# A helical minibinder against a DUF2147 protein

The surface this binder covers is a patch of strands and loops on a DUF2147 domain-containing protein from Cyclobacteriaceae. Leucine, valine and aromatic side chains lie there among positively charged arginines and a lysine.

Target sequence: MEKVNKVIITIFLVIAAFQAHAQESINGIWLTEEGNSKVEIYQKGDKSFGKVVWLEQPTDQNGNPVTDRNNPNKDLRNRQVLGIDMLKDLQYRNGKWYGKIYAPKRGLELDVVLVGLGKEKLELNVSYRGFTRKQTWTRSTL

Starting binder, 82 residues: MEEVVNRLNAAMVEFNIELVQKEDAGRPIPRALLDKILAKLDELERELRQRRSEDEALAEESLRKVENFRRSARERFAASHA

Co-folded model of the target and the binder:
Amino acid sequence: MEKVNKVIITIFLVIAAFQAHAQESINGIWLTEEGNSKVEIYQKGDKSFGKVVWLEQPTDQNGNPVTDRNNPNKDLRNRQVLGIDMLKDLQYRNGKWYGKIYAPKRGLELDVVLVGLGKEKLELNVSYRGFTRKQTWTRSTL
Amino acid sequence: MEEVVNRLNAAMVEFNIELVQKEDAGRPIPRALLDKILAKLDELERELRQRRSEDEALAEESLRKVENFRRSARERFAASHA
Repeated sequence: MEKVNKVIITIFLVIAAFQAHAQESINGIWLTEEGNSKVEIYQKGDKSFGKVVWLEQPTDQNGNPVTDRNNPNKDLRNRQVLGIDMLKDLQYRNGKWYGKIYAPKRGLELDVVLVGLGKEKLELNVSYRGFTRKQTWTRSTL
Repeated sequence: MEEVVNRLNAAMVEFNIELVQKEDAGRPIPRALLDKILAKLDELERELRQRRSEDEALAEESLRKVENFRRSARERFAASHA
């Protein structure tokens, strides 16, 4: 009994460590497919997130910072788009990350699945109410 | 062929967002939105047919999606004005 419990605990710890390493593989900075923003993927506990860290056009036509003006929560509409989490609550399972992507232009949260295509490309499958489209993001730096 | 299919899928997601926004607000779908949808689908259908020989199975699957979305858009338009 004690030897079997020890083996079970050891196997569980190895599996947990492997999953933590795999979750890290998409961490870092990514250029969106349109080329107009960069998102930093980071992990917080067992989930991953993506923060907007760069905008090609960080100010509007009046010189003011671009804000999250279309957010359905009125209390969030004055926050800058720079610094928000665009990718939210990504959970790693079997080589894929499942979660949400927020589109500030639409004020809309959509379902997303991420798949790494080697180290330099990230495929996103974005779904809304039964329709899915693909985007490809490219690893980048600030 | 893959490029045309990616553009079709992107268009369908965007059009569905626009349609759902009107429907969830209880507002009628504008004729201009329906016309925009139908015109874009006609454009993509022509491209799918022109490039059919590159991948006939994918072209046929995609053409079925076009016709299904066209039918759905017309039905949703009519329902929003009932």

All structures and binding effects here come from a prediction model, not from laboratory tests.

The binder lays its first helix across target Y128 and F131, with acidic residues facing target R106, R129 and K134. Its third helix contributes F69, which also meets F131. Each step makes one or more swaps in the working design, the best binder so far, and is compared with it.

## Step 1: N9H, M12V and E18Q

Binder N9 grazes target T132 and R133, M12 rests on F131, and E18 brushes R106. The predicted verdict is a greatly impaired binder. The model cannot place it reliably, so no new contacts can be read. Valine may be too short to reach F131, but any of the swaps could be responsible.

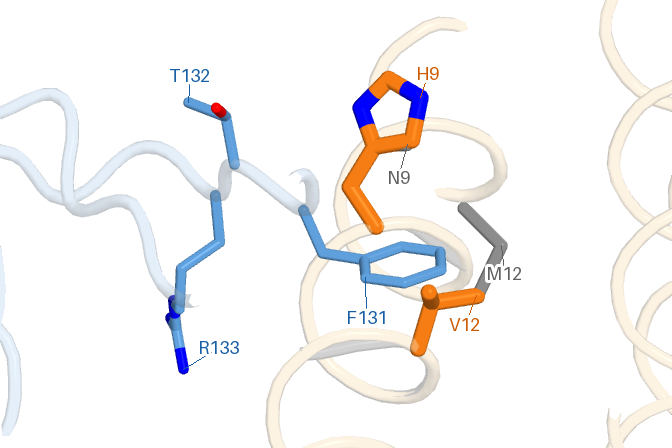
N9H and M12V, laid onto the earlier design's pose near target F131, T132 and R133, with old side chains gray, new ones orange and target residues blue. The close-ups each come from a single predicted structure, whose polar contacts are dashed; the text goes by what most predictions agree on, which may be fewer bonds.

## Step 2: N9D

Binder N9 makes only glancing contact with target T132 and R133. With N9D, the binder is predicted to grip better. D9 settles against R133. No salt bridge appears, but a negative charge near arginine plausibly helps, with almost no change in size. N9D enters the working design.

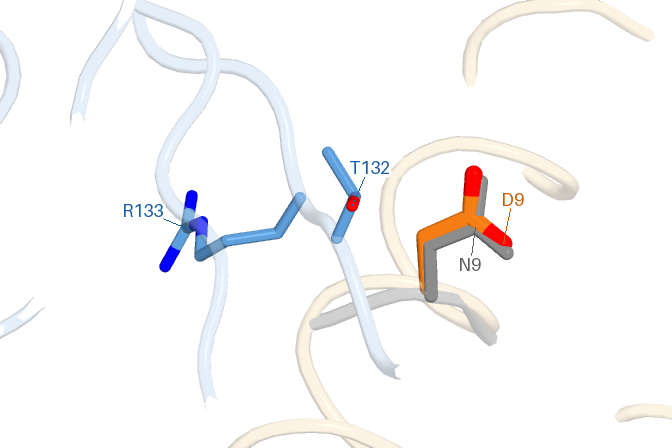
N9D beside target T132 and R133.

## Step 3: M12L, E18D and K22H

Binder M12 lies against target F131, E18 skims R106, and K22 has no lasting partner. In a word, the prediction is better. L12 keeps the F131 contact, D18 forms a salt bridge with R106, and H22 stays free. Binder E14 also gains a backbone hydrogen bond to R106. Closer pairing with this arginine may explain the gain, though no swap can take sole credit. All three are carried forward.

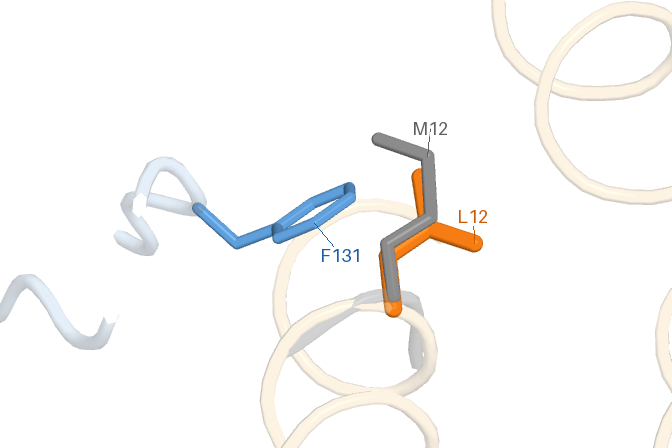
M12L beside target F131.

## Step 4: A10E, L12F and I17Y

Binder A10 touches target R133, L12 touches F131, and I17 nestles among R106, L108 and Y128. The computed verdict is a severely impaired binder, with no dependable placement. Every swap adds bulk at an existing contact, so crowding is a reasonable guess.

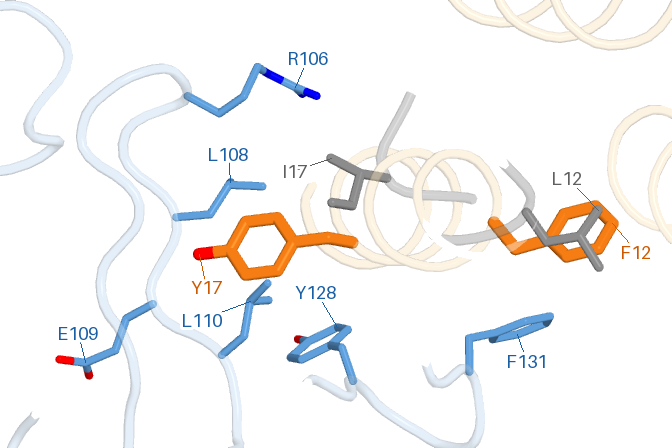
I17Y and L12F near target R106, L108, Y128 and F131.

## Step 5: N16Q

In the working design, binder N16 hydrogen-bonds to the backbone of target R129 and leans on F131. With N16Q, the predicted grip improves. Q16 keeps both interactions and also lies against Y128 and R129. Its extra methylene probably lets it cover more surface while the amide still reaches the backbone. N16Q is kept.

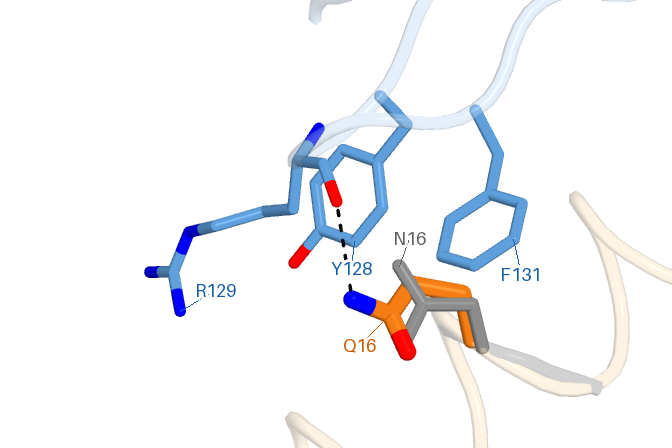
N16Q among target Y128, R129 and F131.

## Step 6: A10V, L12F and V13K

Binder A10 meets target R133, L12 meets F131, and V13 sits against F131, T132 and R133. Summed up, the prediction is much worse, and the binding position is uncertain. Lysine puts a positive charge near R133, which could repel it. However, L12F is shared with step 4 and is also a suspect.

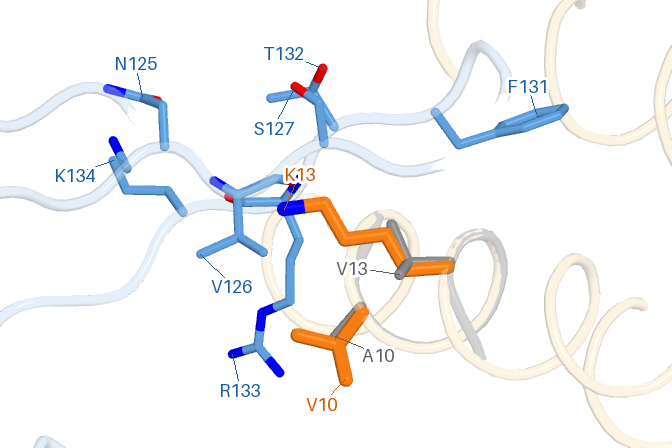
V13K and A10V, laid onto the earlier design's pose near target F131, T132, R133 and K134.

## Step 7: A10D, V13M and D24W

Binder A10 contacts target R133, V13 spans F131 to R133, and D24 forms a salt bridge with R129. The modelled verdict is a badly impaired binder. D10 gains a salt bridge with R133, and M13 extends its reach to V126, S127 and Y128. W24 rests on R129 but cannot pair with its charge. That loss, or strain from the longer methionine, may outweigh the additions.

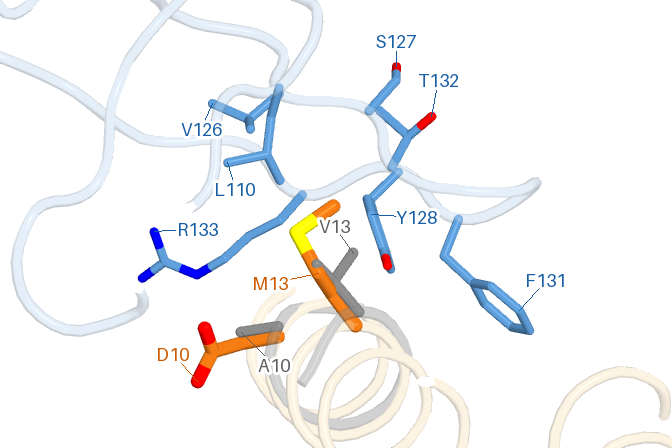
V13M and A10D near target V126, S127, Y128, F131 and R133.

## Step 8: V20W

Binder V20 fits against target Y128 and R129. With V20W, the binder is predicted to grip far worse, and the model finds no convincing arrangement. This swap stands alone, so the position is implicated directly: tryptophan is probably too large for the space.

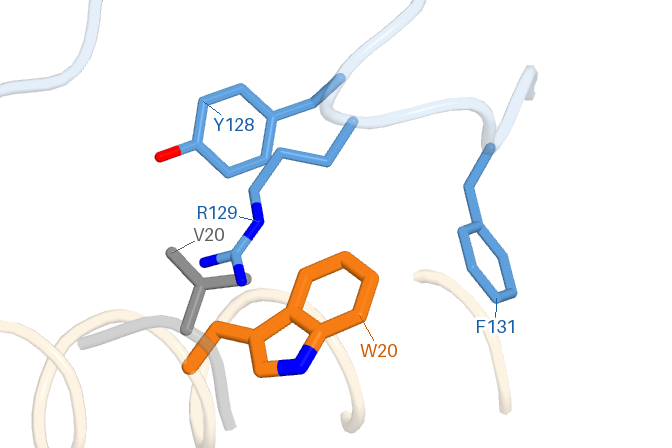
V20W near target Y128, R129 and F131.

## Step 9: Q21M

Binder Q21 only brushes target R106. The short version of the prediction is much worse. M21 lies against R106 and L108, binder E14 gains a salt bridge with R133, and D24 hydrogen-bonds to Y128. Meanwhile, D9 loses R133, L12 loses F131, and Q16 no longer rests on Y128. The helix seems to shift, suggesting that a new hydrophobic contact can cost more useful ones elsewhere.

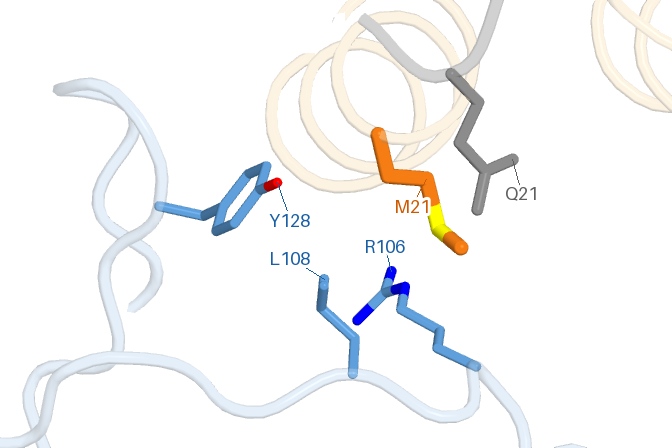
Q21M near target R106, L108 and Y128.

## Step 10: E2R

Binder E2 forms a salt bridge with target K134. The predicted verdict is a roughly equivalent binder. R2 finds no stable partner, so even charge reversal costs little here. A bridge at the end of a helix is probably exposed to water and contributes only modestly. E2 stays.

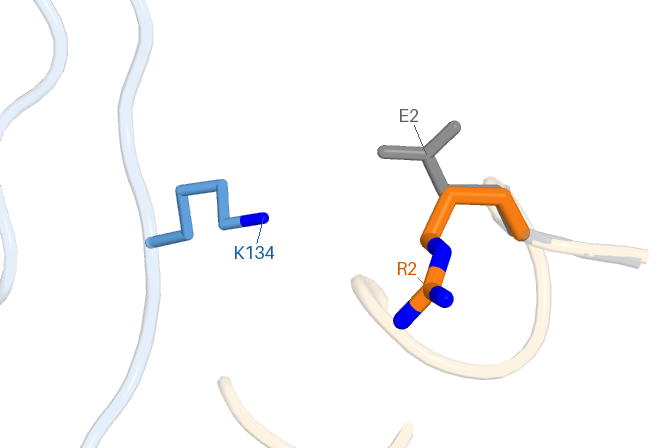
E2R near target K134.

## Step 11: E14D, D24E and S53G

Binder E14 holds target R106 through a salt bridge and a backbone hydrogen bond, D24 pairs with R129, and S53 on the second helix has no regular target contact. With these swaps, the predicted grip is about the same. Both salt bridges survive, the hydrogen bond goes, and G53 remains unengaged. Keeping the charges may matter more than exact length. None of the swaps is adopted.

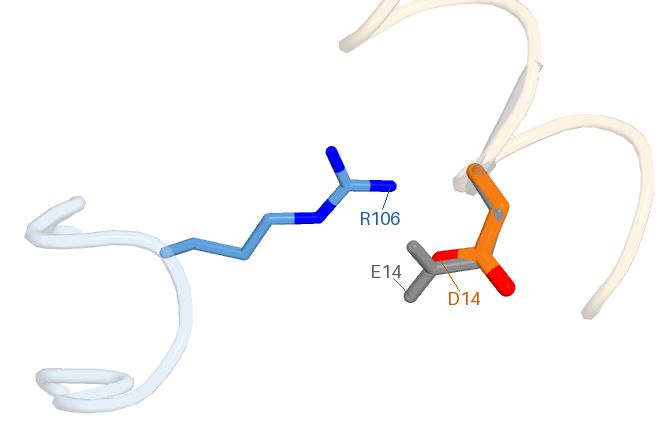
E14D beside target R106.

## Step 12: D24E

Binder D24, the partner of target R129, now changes alone. In a word, the prediction is neutral. E24 makes the same salt bridge, presumably because a flexible arginine can accommodate either acid. The working design keeps D24.

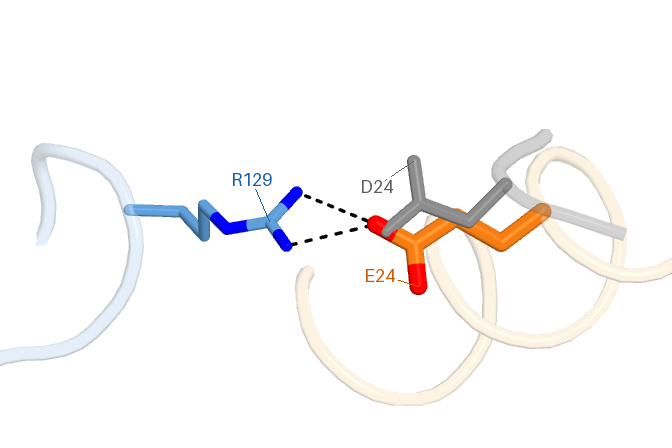
D24E beside target R129.

## Step 13: E2Q, I17F and F69D

Binder E2 pairs with target K134, I17 contacts R106, L108 and Y128, and F69 rests on F131. The computed verdict is a heavily impaired binder that cannot be positioned with confidence. Since E2R was tolerated, suspicion falls on the other swaps: a ring may crowd position 17, and aspartate at 69 replaces an aromatic contact with a charge.

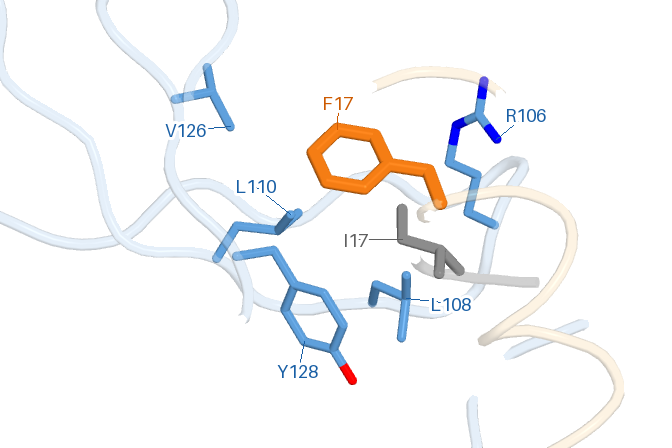
I17F among target R106, L108, L110, V126 and Y128.

## Step 14: V20A

Binder V20 touches target Y128 and R129. With V20A, the modelled grip is essentially unchanged. Alanine still reaches both, which suggests that the helix runs close to the target here and would explain the trouble with tryptophan. V20 stays.

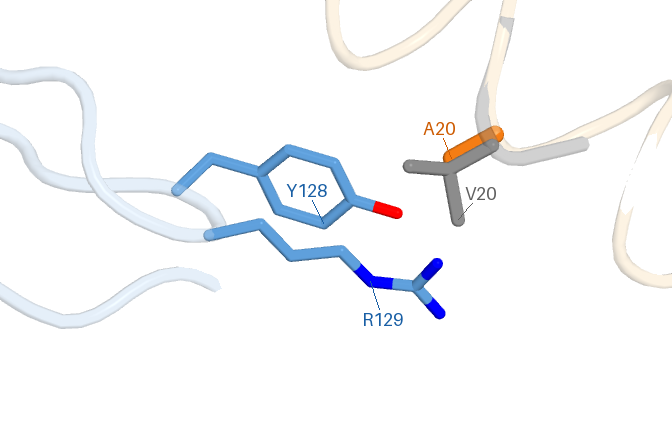
V20A beside target Y128 and R129.

## Step 15: E2Q, D9S and D18H

Binder E2 bridges to target K134, D9 lies against R133, and D18 bridges to R106. The one-word prediction is worse. S9 still touches R133, but Q2 and H18 lose their partners. Each swap removes a negative charge facing a positive surface. Given step 10, positions 9 and 18 are the likelier causes, though they are not separated here.

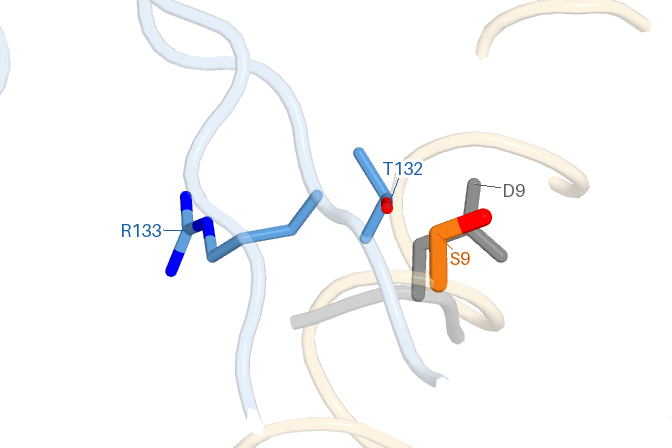
D9S beside target T132 and R133.

## Step 16: H22L

Binder H22 has no persistent contact with the target. The predicted verdict is a comparable binder. L22 has none either, so this position seems to matter little, and K22H may have been a passenger in step 3. H22 remains.

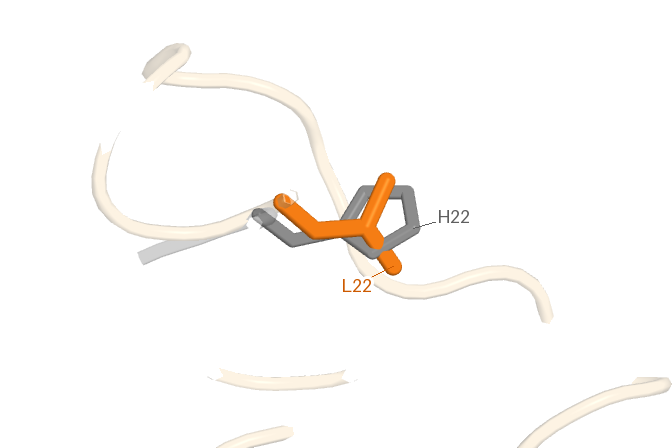
H22L, with no target residue close enough to be drawn.

## Step 17: A10P, E14R and Q21Y

Binder A10 touches target R133, E14 pairs with R106, and Q21 grazes R106. With these swaps, the binder is predicted to grip much worse, and its placement is unreliable. Each has a plausible cost: proline disrupts helices, R14 sets like charges together, and tyrosine adds bulk where methionine already fared poorly.

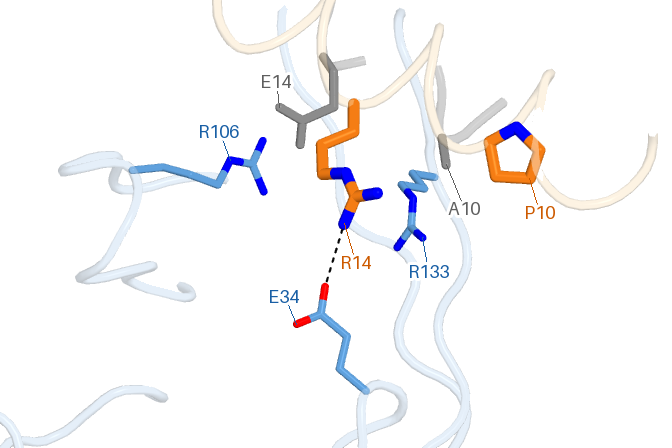
E14R and A10P near target E34, R106 and R133.

## Step 18: L12E, V20Q and D24F

Binder L12 covers target F131, V20 meets Y128 and R129, and D24 bridges to R129. Put briefly, the prediction is far worse, with no trustworthy complex to inspect. A charge beside F131, a longer residue at 20 and the loss of the acid at 24 could each contribute.

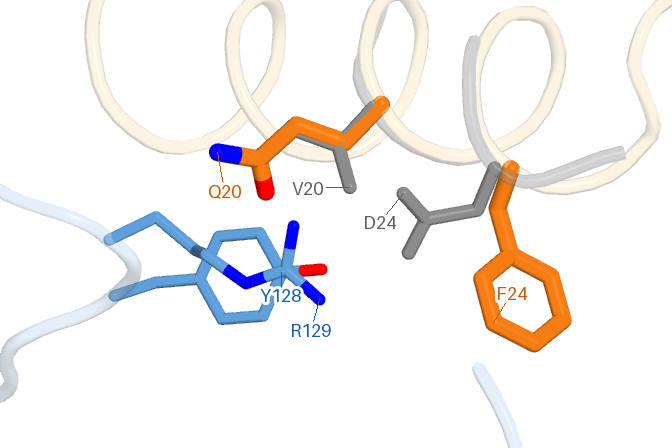
V20Q and D24F, laid onto the earlier design's pose near target Y128 and R129.

## Step 19: V20T

Binder V20 sits against target Y128 and R129. The computed verdict is a roughly equivalent binder. Threonine, similar in shape to valine, keeps both contacts and adds a hydrogen bond to Y128. That bond may only repay the cost of taking its hydroxyl out of water. V20 is retained.

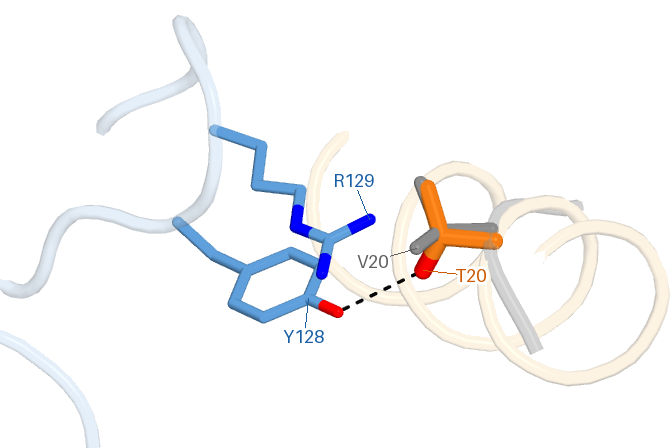
V20T beside target Y128 and R129.

## The resulting design

The best design is the one reached in step 5, carrying N9D, M12L, N16Q, E18D and K22H. It is predicted to bind far better than the starting binder, and its interface is modelled with confidence.

Final sequence: MEEVVNRLDAALVEFQIDLVQHEDAGRPIPRALLDKILAKLDELERELRQRRSEDEALAEESLRKVENFRRSARERFAASHA

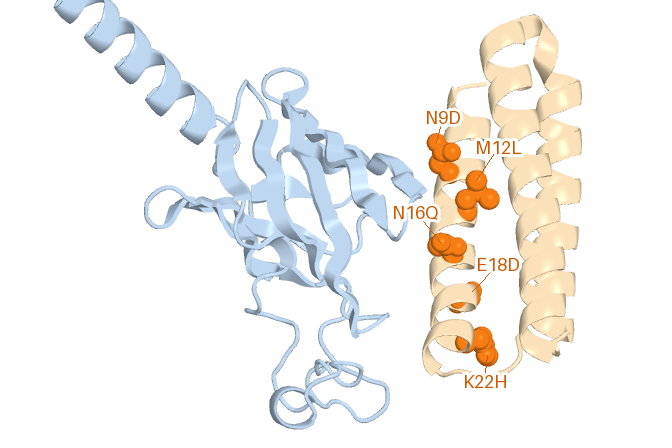
The whole final complex, with the target pale blue, the binder pale orange and side chains that differ from the start as orange spheres.

## What this target wants

The predictions favor a closely fitting hydrophobic center. Binder L12, V13 and F69 gather around target F131, while I17 meets L108 and Y128. Glutamine suits binder position 16, where it combines surface contact with a hydrogen bond to the R129 backbone. Position 20 does best with a small side chain: valine, alanine or threonine.

Around that center, the predictions favor acids facing the target's arginines: binder D9 by R133, E14 and D18 by R106, and aspartate or glutamate at 24 by R129. Binder positions 2 and 22 appear forgiving.

The clearest swaps to avoid are tryptophan at 20 and methionine at 21, each predicted to be very damaging alone. Larger residues at 10 and 13, aromatic rings at 12 and 17, charges in the hydrophobic center and loss of the arginine-facing acids also look unfavorable, though that evidence comes only from combined swaps. Overall, the predictions favor small adjustments of length and charge that preserve the seating of the helix.